The target is a MarR family transcriptional regulator from Sphingomonas, shown here as a sequence that may be only one of its domains: MDFYSVQDFAPDCSIGFLGRQIHQMGGQSLEPLFVEEGLTHTQWSAMIAIWFGRGNTCATLARDMAHDKGAMTRLVDTLENNGWVARTRSVEDRRIVHLALTDAGRVVALRCRDRVIERWNRWLKDWKPDEVTTLISLMQKLRATMEADAVDGRAGGGGQSA
The binder is a 92-residue minibinder, which starts as: SETIEEEIEEGMEAAEAKLKKPADDEDPEEYVKKREKIFENNIKEFDEVIEDLEEKGDEESLELAENFKQNKEIYEKAKDRLIDALKKQVAQ

Modelled complex:
């Protein structure tokens, strides 16, 4: 089924455009909270991904965050230099370098998480809980659809922007 | 809040209210200097990411670079206000 047509495709009903706007507005509103802790939003996002086990090497972390691997390596260097992330070599394959939060990194990352939760709860305070749950579920479904399409088209690649 | 600018302002005010003071045995001027260095390094990181993305030059990379530029601008404003507030606290 074709949902969008040339006549009906507009920014206010474009999933891609709305997603970018929401992400940008959220990032702008949250950035001052990260500055106080000496972090950037991207640094905090990487630390949270490490903490929740969504990426434990620079390569997997870059993939999870849709970020360039070279830029991720430099970001992790910064986190290590600040004492928030530790690198260790895998015993089983010494070519693999694993990432983990230090105790100081965990404290900072979770303190920022609490502030992020407070801000999101403020934005959602007048929403019905099932509206929030439904939105999350539909966003997860879209992400899974896009992931499946990327696997099917891996030889051809393709932008997912818009 | 009514606009994104109001949300940013509220975040900056909240960050200022929670601003950490140097410990009693810590040199206040060195504490400020350490904070400034952290912010300078983070700004360099923004610049490096932006430059890398602009060198790649494809449409997706250029769009992402623009988003990083916008976030960098907010970071600089927040950093300037926090450093100014910290210097005032330390001077008391």
């Amino acid at each position: 089924m074709d949902f969008y047509s040339v006549q009906d495709f507009a920014p206010d009903c474009s999933i891609g455009f709305l997603g970018r706007q929401i992400h940008q507005m959220g990032g702008q509103s949250l950035e001052p909270l990260f500055v106080e802790e000496g972090l950037t939003h991207t640094q905090w996002s990487a630390m949270i991904a490490i903490w929740f086990g969504r990426g434990n090497t620079c390569a997997t972390l870059a993939r999870d965050m849709a970020h360039d691997k070279g830029a991720m390596t430099r970001l992790v260097d910064t986190l290590e230099n600040n004492g928030w992330v530790a690198r260790t070599r895998s015993v089983e394959d010494r070519r693999i370098v694993h990432l983990a939060l230090t105790d100081a990194g965990r404290v900072v990352a979770l303190r920022c998480r609490d502030r992020v939760i407070e801000r999101w709860n403020r934005w959602l305070k007048d929403w019905k809980p099932d509206e929030v749950t439904t939105l999350i579920s539909l966003m997860q479904k879209l992400r899974a659809t896009m992931e499946a399409d990327a696997v099917d088209g891996r030889a051809g690649g393709g932008g997912q922007s818009a | 809040s009514e606009t994104i600018e109001e949300e940013i302002e509220e975040g900056m005010e909240a960050a200022e209210a929670k601003l950490k003071k140097p410990a009693d045995d810590e040199d206040p001027e060195e504490y400020v200097k350490k904070r400034e260095k952290i912010f300078e390094n983070n700004i360099k990181e923004f610049d490096e990411v932006i430059e890398d993305l602009e060198e790649k030059g494809d449409e997706e990379s250029l769009e992402l670079a623009e988003n990083f530029k916008q976030n960098k601008e907010i970071y600089e404003k927040a950093k300037d206000r926090l450093i100014d507030a910290l210097k005032k606290q330390v001077a008391q």
Every structure and every verdict on binding below is computed; no laboratory measurement of affinity stands behind any of them.

The first variant, L19F/F46T/A78E, changes a loop residue, a helix 2 residue and a helix 3 residue of the starting design. Its target engagement is predicted to be reduced relative to the best design so far, which remains the start. Before the swap, the binder's F46 packs against the target's T40, A78 sits against the target's P32 and V35, and L19 only grazes the target's E36. None of the three new side chains is placed reliably, so their contacts can't be read. One plausible cause is that E78 brings bulk and charge to a spot where a small, nonpolar residue met P32 and V35, but the three swaps can't be separated.

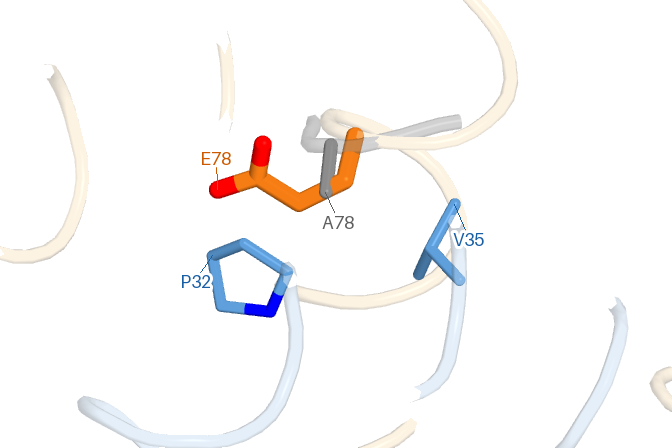
Close-up of A78E, with the old side chain in gray, the new one in orange and the target's P32 and V35 in blue. Each close-up shows one of several predicted models, with close polar atoms joined by dashes; the text follows the consensus of the predictions, so the two can differ.

L19V/A78G, again built on the start, returns to two of those positions. Predicted affinity for this variant goes up by a large margin, so both swaps are carried forward. V19 has no lasting contact with the target, and G78 merely grazes the target's V35, where A78 had packed on P32 and V35. Elsewhere, the binder's E7 gains an H-bond to the target's S29, F39 adds packing on G38, and E45 gains an H-bond to T40. There are losses too, including E7's salt bridge with R122 and K20's with E37. Perhaps the smaller residue at 78 relieves crowding and lets other side chains settle, though the contacts alone don't prove it.

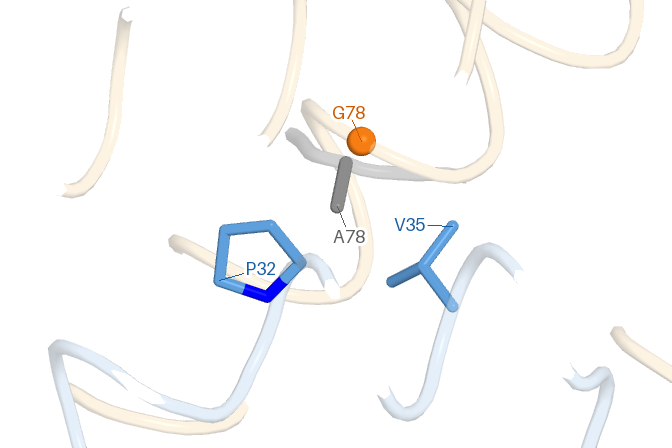
Close-up of A78G beside the target's P32 and V35.

Next comes I8S/F39T, one swap in helix 1 and one in helix 2. With both in place, modelled binding to the target drops sharply, and the best design so far stands. I8 had packed on the target's Q28, and F39 on the target's V35 and G38. Neither replacement has a dependable predicted position. Both swaps trade a large nonpolar side chain for a small polar one, which probably costs buried nonpolar surface.

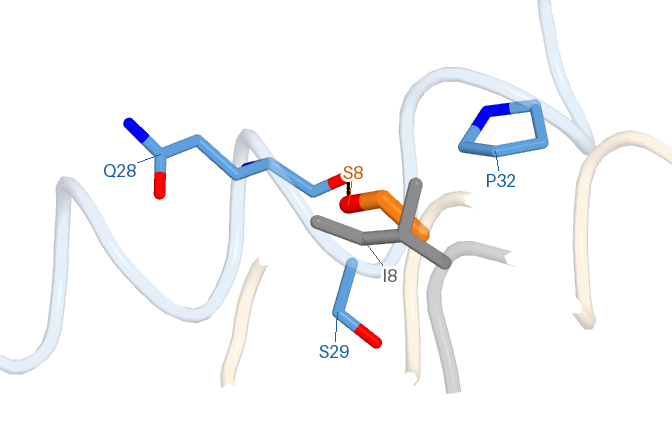
Close-up of I8S near the target's Q28, S29 and P32.

M12R/E48A pairs a helix 1 swap with a helix 2 swap. The label for this variant is affinity-reducing, and strongly so, by prediction; neither swap is kept. R12 still packs on the target's P32, as M12 did. A48 still touches the target's R74, but the salt bridge E48 made there is gone, as an uncharged side chain can't form one. The binder's E45 also loses its contacts with T40, and Y75 its packing on F34. The missing charge pair is a likely contributor, though M12R may matter as well.

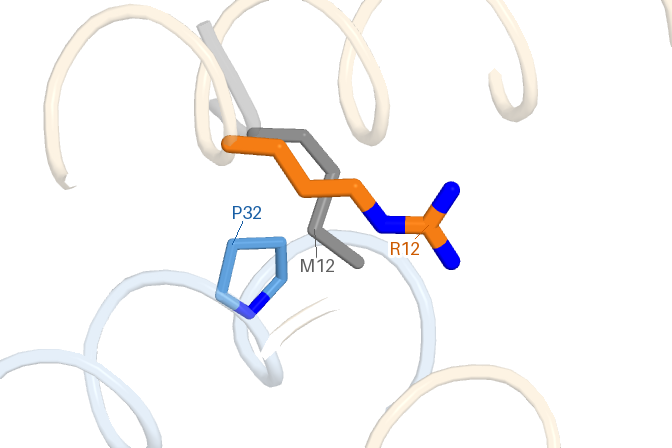
Close-up of M12R against the target's P32.

In E10R/F39H, a helix 1 acid becomes a base and a helix 2 phenylalanine becomes histidine. It seems that this pair, when placed in the best design so far, is highly unfavorable to predicted binding, and it is dropped. E10 had a salt bridge with the target's R122; R10 instead places like charge near it. H39 only brushes V35 and G38, where F39 had packed. Repulsion at R122 and weaker nonpolar contact at 39 both fit the result, and their shares are unknown.

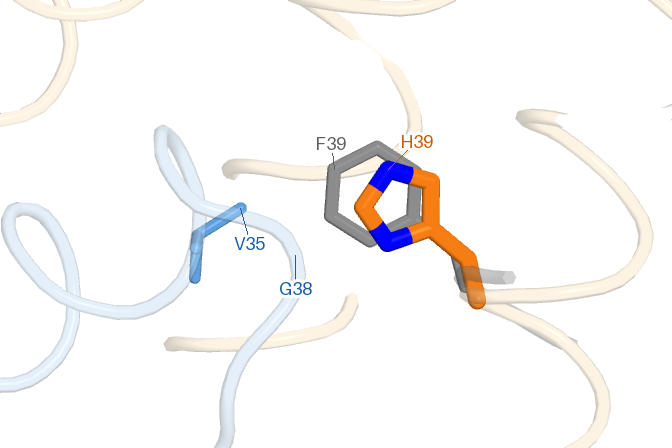
Close-up of F39H near the target's V35 and G38.

E7K/M12N alters two helix 1 positions. Modelled against the target, this variant shows a large loss in affinity, so the best design so far is unchanged. E7 had made H-bonds to the target's S29 and W123 and packed on W123, while M12 had packed on P32. Neither new side chain is confidently placed. Since the target's R119 and R122 lie close to position 7, a lysine there probably faces unfavorable positive charge.

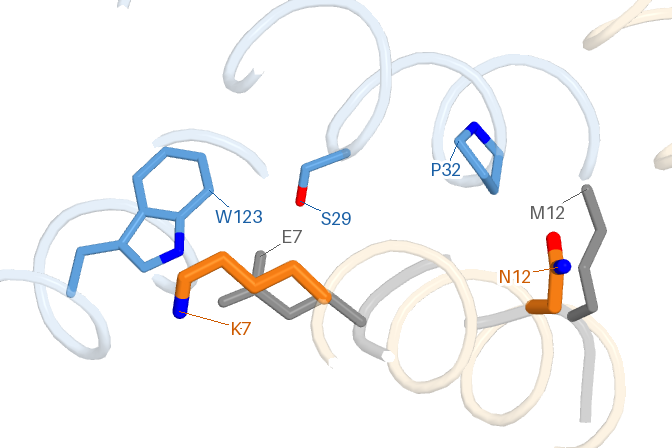
Close-up of E7K and M12N near the target's S29, P32 and W123.

I4F/F39M exchanges one large nonpolar residue for another in helix 1 and again in helix 2. Target engagement is predicted to be much reduced relative to the best design so far, and neither swap is carried on. F4 keeps I4's packing on the target's M25 and adds Q28. M39 keeps V35 but gives up G38. Further off, the binder's E45 loses T40 and Y75 loses F34, while Y75 picks up E31. The lost contacts point the right way, but they don't clearly account for so large a fall.

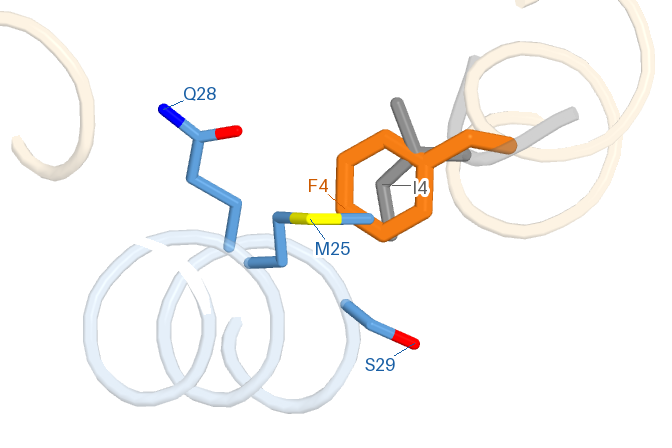
Close-up of I4F near the target's M25, Q28 and S29.

E45D/E48K/V49M places three swaps close together in helix 2. Predicted affinity for the variant goes down steeply, and the best design so far holds. E45 had made H-bonds to the target's T40 and Q43; the shorter D45 makes one to T78 instead. K48 still packs on R74, but the salt bridge is lost and two positive charges now meet. V49 had grazed H67, and M49 grazes T42 and L75. The charge reversal at 48 is a sensible suspect, with the change at 45 another.

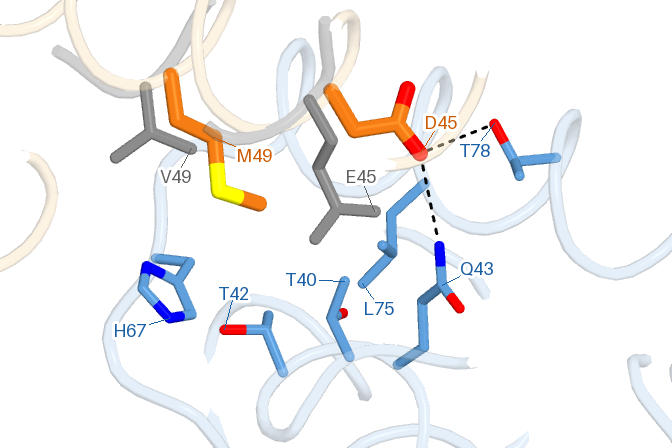
Close-up of E45D and V49M near the target's T40, T42, Q43, H67, L75 and T78.

Q70M/K79Y makes two swaps in helix 3. Tried in the best design so far, it makes binding drop heavily, per model, and it is set aside. Q70 had made H-bonds to the target's Q24 and Q28, whereas M70 just grazes Q28. Position 79 only skims V35 before and after. Methionine's side chain can't replace those H-bonds, which may explain part of the loss, though K79Y was changed at the same time.

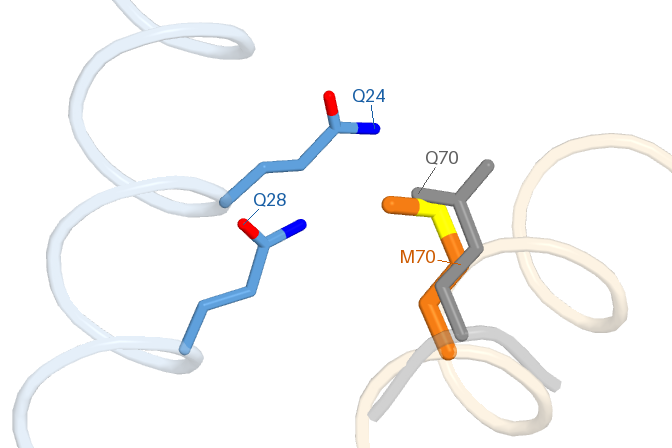
Close-up of Q70M near the target's Q24 and Q28.

K18R/E48D/L82V has one swap in each helix. This variant is labelled affinity-enhancing, a plain gain by prediction, and all three swaps join the best design so far. K18 had packed on the target's E36; R18 does so too and adds a salt bridge with it, despite like charge near R115. D48 only grazes R74, with E48's salt bridge gone, but its negative charge remains. V82 keeps L82's packing on V35. The new pairing with E36 is the clearest candidate for the gain, not a proven one.

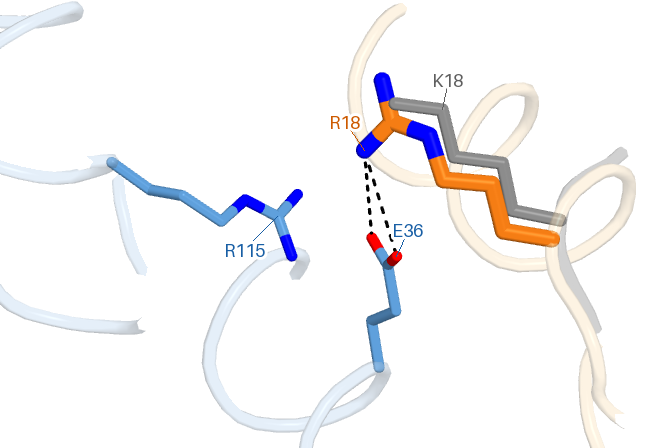
Close-up of K18R between the target's E36 and R115.

V49D/L64N swaps a nonpolar residue for a polar one in helix 2 and again in helix 3. It seems that the pair, when placed in the best design so far, is favorable to predicted binding, a plain gain, and both swaps are kept. V49 had no steady contact with the target; D49 lightly touches H67, A71 and R74. Position 64 doesn't contact the target in either version. An acid near the positive R74 is reasonable chemistry, but the contacts don't show what L64N contributes.

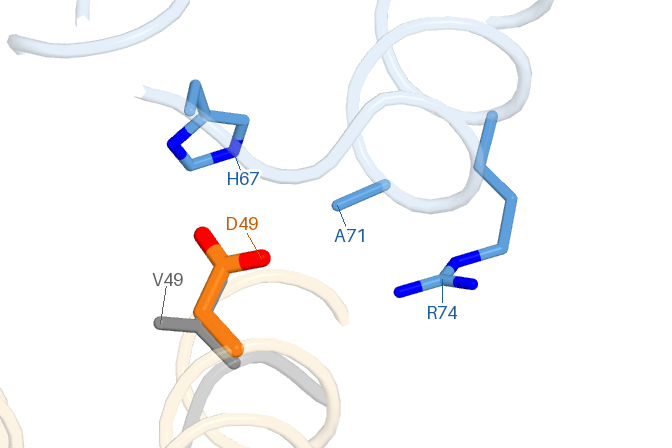
Close-up of V49D near the target's H67, A71 and R74.

I4P/N71R changes the start of helix 1 and a helix 3 residue. Modelled against the target, the variant shows about no change in affinity, and the best design so far goes on without it. P4 loses I4's packing on the target's M25. R71 keeps a link to E31, now as a salt bridge, adds an H-bond to T42 and packs on G27 and Q28. Elsewhere, the binder's A15 loses E36 and E45 loses its H-bond to T40. Gains and losses may cancel, so a longer list of contacts at 71 doesn't guarantee a better binder.

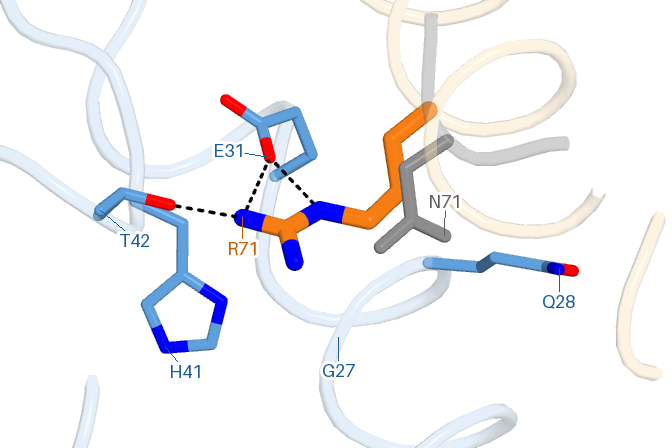
Close-up of N71R near the target's G27, Q28, E31, H41 and T42.

R18T/N71Q/I74Y touches helix 1 once and helix 3 twice. Target engagement is predicted to be reduced relative to the best design so far, which stays as it was. T18 makes an H-bond to the target's E36 but can't form R18's salt bridge. Q71 loses N71's packing on E31, and Y74 loses I74's on Q28 and E31. The binder's E7 gains salt bridges with R119 and R122 yet stops packing on W123. Lost contact at all three positions fits the decline, with no way to rank them.

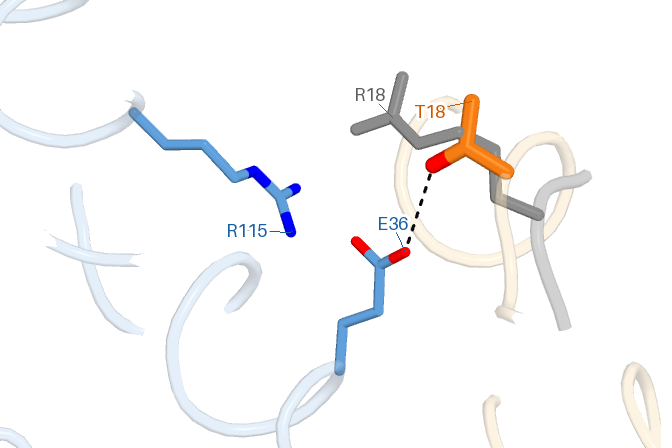
Close-up of R18T near the target's E36 and R115.

E10L/F68Y/G78N combines a helix 1 swap with two in helix 3. Predicted affinity for this variant goes down by a large margin, and none of it is kept. L10 loses E10's salt bridge with the target's R122. Position 68 shifts from grazing T42 to grazing H67. N78 packs on V35, which G78 only brushed, so extra contact there brings no overall benefit. The binder's E7 also loses W123. The missing charge pair at 10 is a likely factor, and added bulk at 78 may be another.

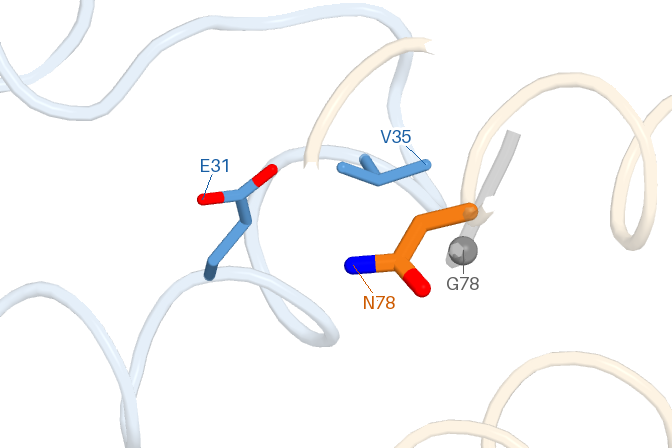
Close-up of G78N near the target's E31 and V35.

R18T/E45Y pairs a helix 1 swap with one in helix 2. With both tried, binding to the target drops sharply, per model, and the best design so far is retained. T18 only grazes the target's E36, without R18's salt bridge. Y45 packs on T42 and L75 but gives up E45's H-bonds to T40 and Q43. The binder's N71 also loses E31, and Y75 loses F34. Losing the polar contacts at both swapped positions probably outweighs the new aromatic packing.

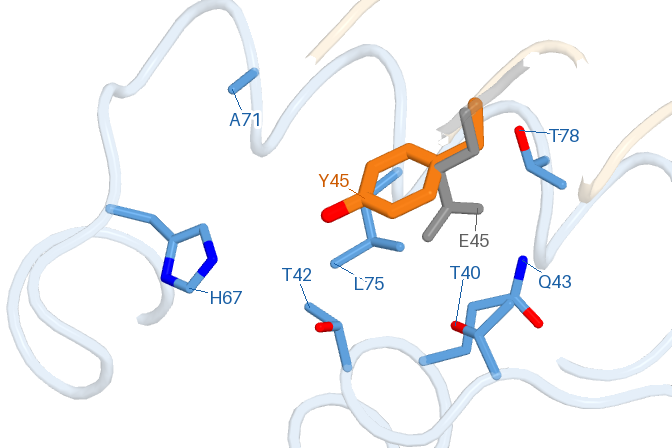
Close-up of E45Y near the target's T40, T42, Q43, H67, A71, L75 and T78.

The overall best is therefore the start with L19V, A78G, K18R, E48D, L82V, V49D and L64N, and it is predicted to bind far better than the start did: SETIEEEIEEGMEAAEARVKKPADDEDPEEYVKKREKIFENNIKEFDDDIEDLEEKGDEESLENAENFKQNKEIYEKGKDRVIDALKKQVAQ

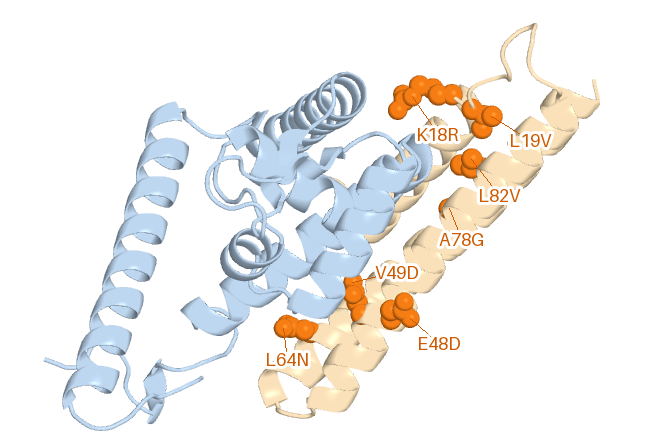
The whole final complex, with the target in pale blue, the binder in pale orange and the side chains that differ from the start as orange spheres.

What this target wants, as far as the predictions go, is a binder that matches its charges and fills its nonpolar patches without crowding them. In helix 1, they favor acids at 7 and 10, near the target's W123 and R122, and arginine at 18, facing E36. Large nonpolar side chains suit 8, on Q28, and 12, on P32; position 4 is less clear, since its proline variant came out even. In helix 2, phenylalanine at 39 looks valuable beside V35: threonine, histidine and methionine all appear in losing variants, each with a partner swap. Glutamate at 45 serves T40 and Q43, and an acid suits 48 and 49 near R74. In helix 3, glutamine at 70 reaches Q28, isoleucine at 74 packs on Q28 and E31, and glycine at 78 leaves room by V35. The things to avoid are positive charge near R122 or R74, small polar residues in the nonpolar contacts, and bulk at 78. Because every variant combined swaps, these are preferences to test one at a time, not settled rules.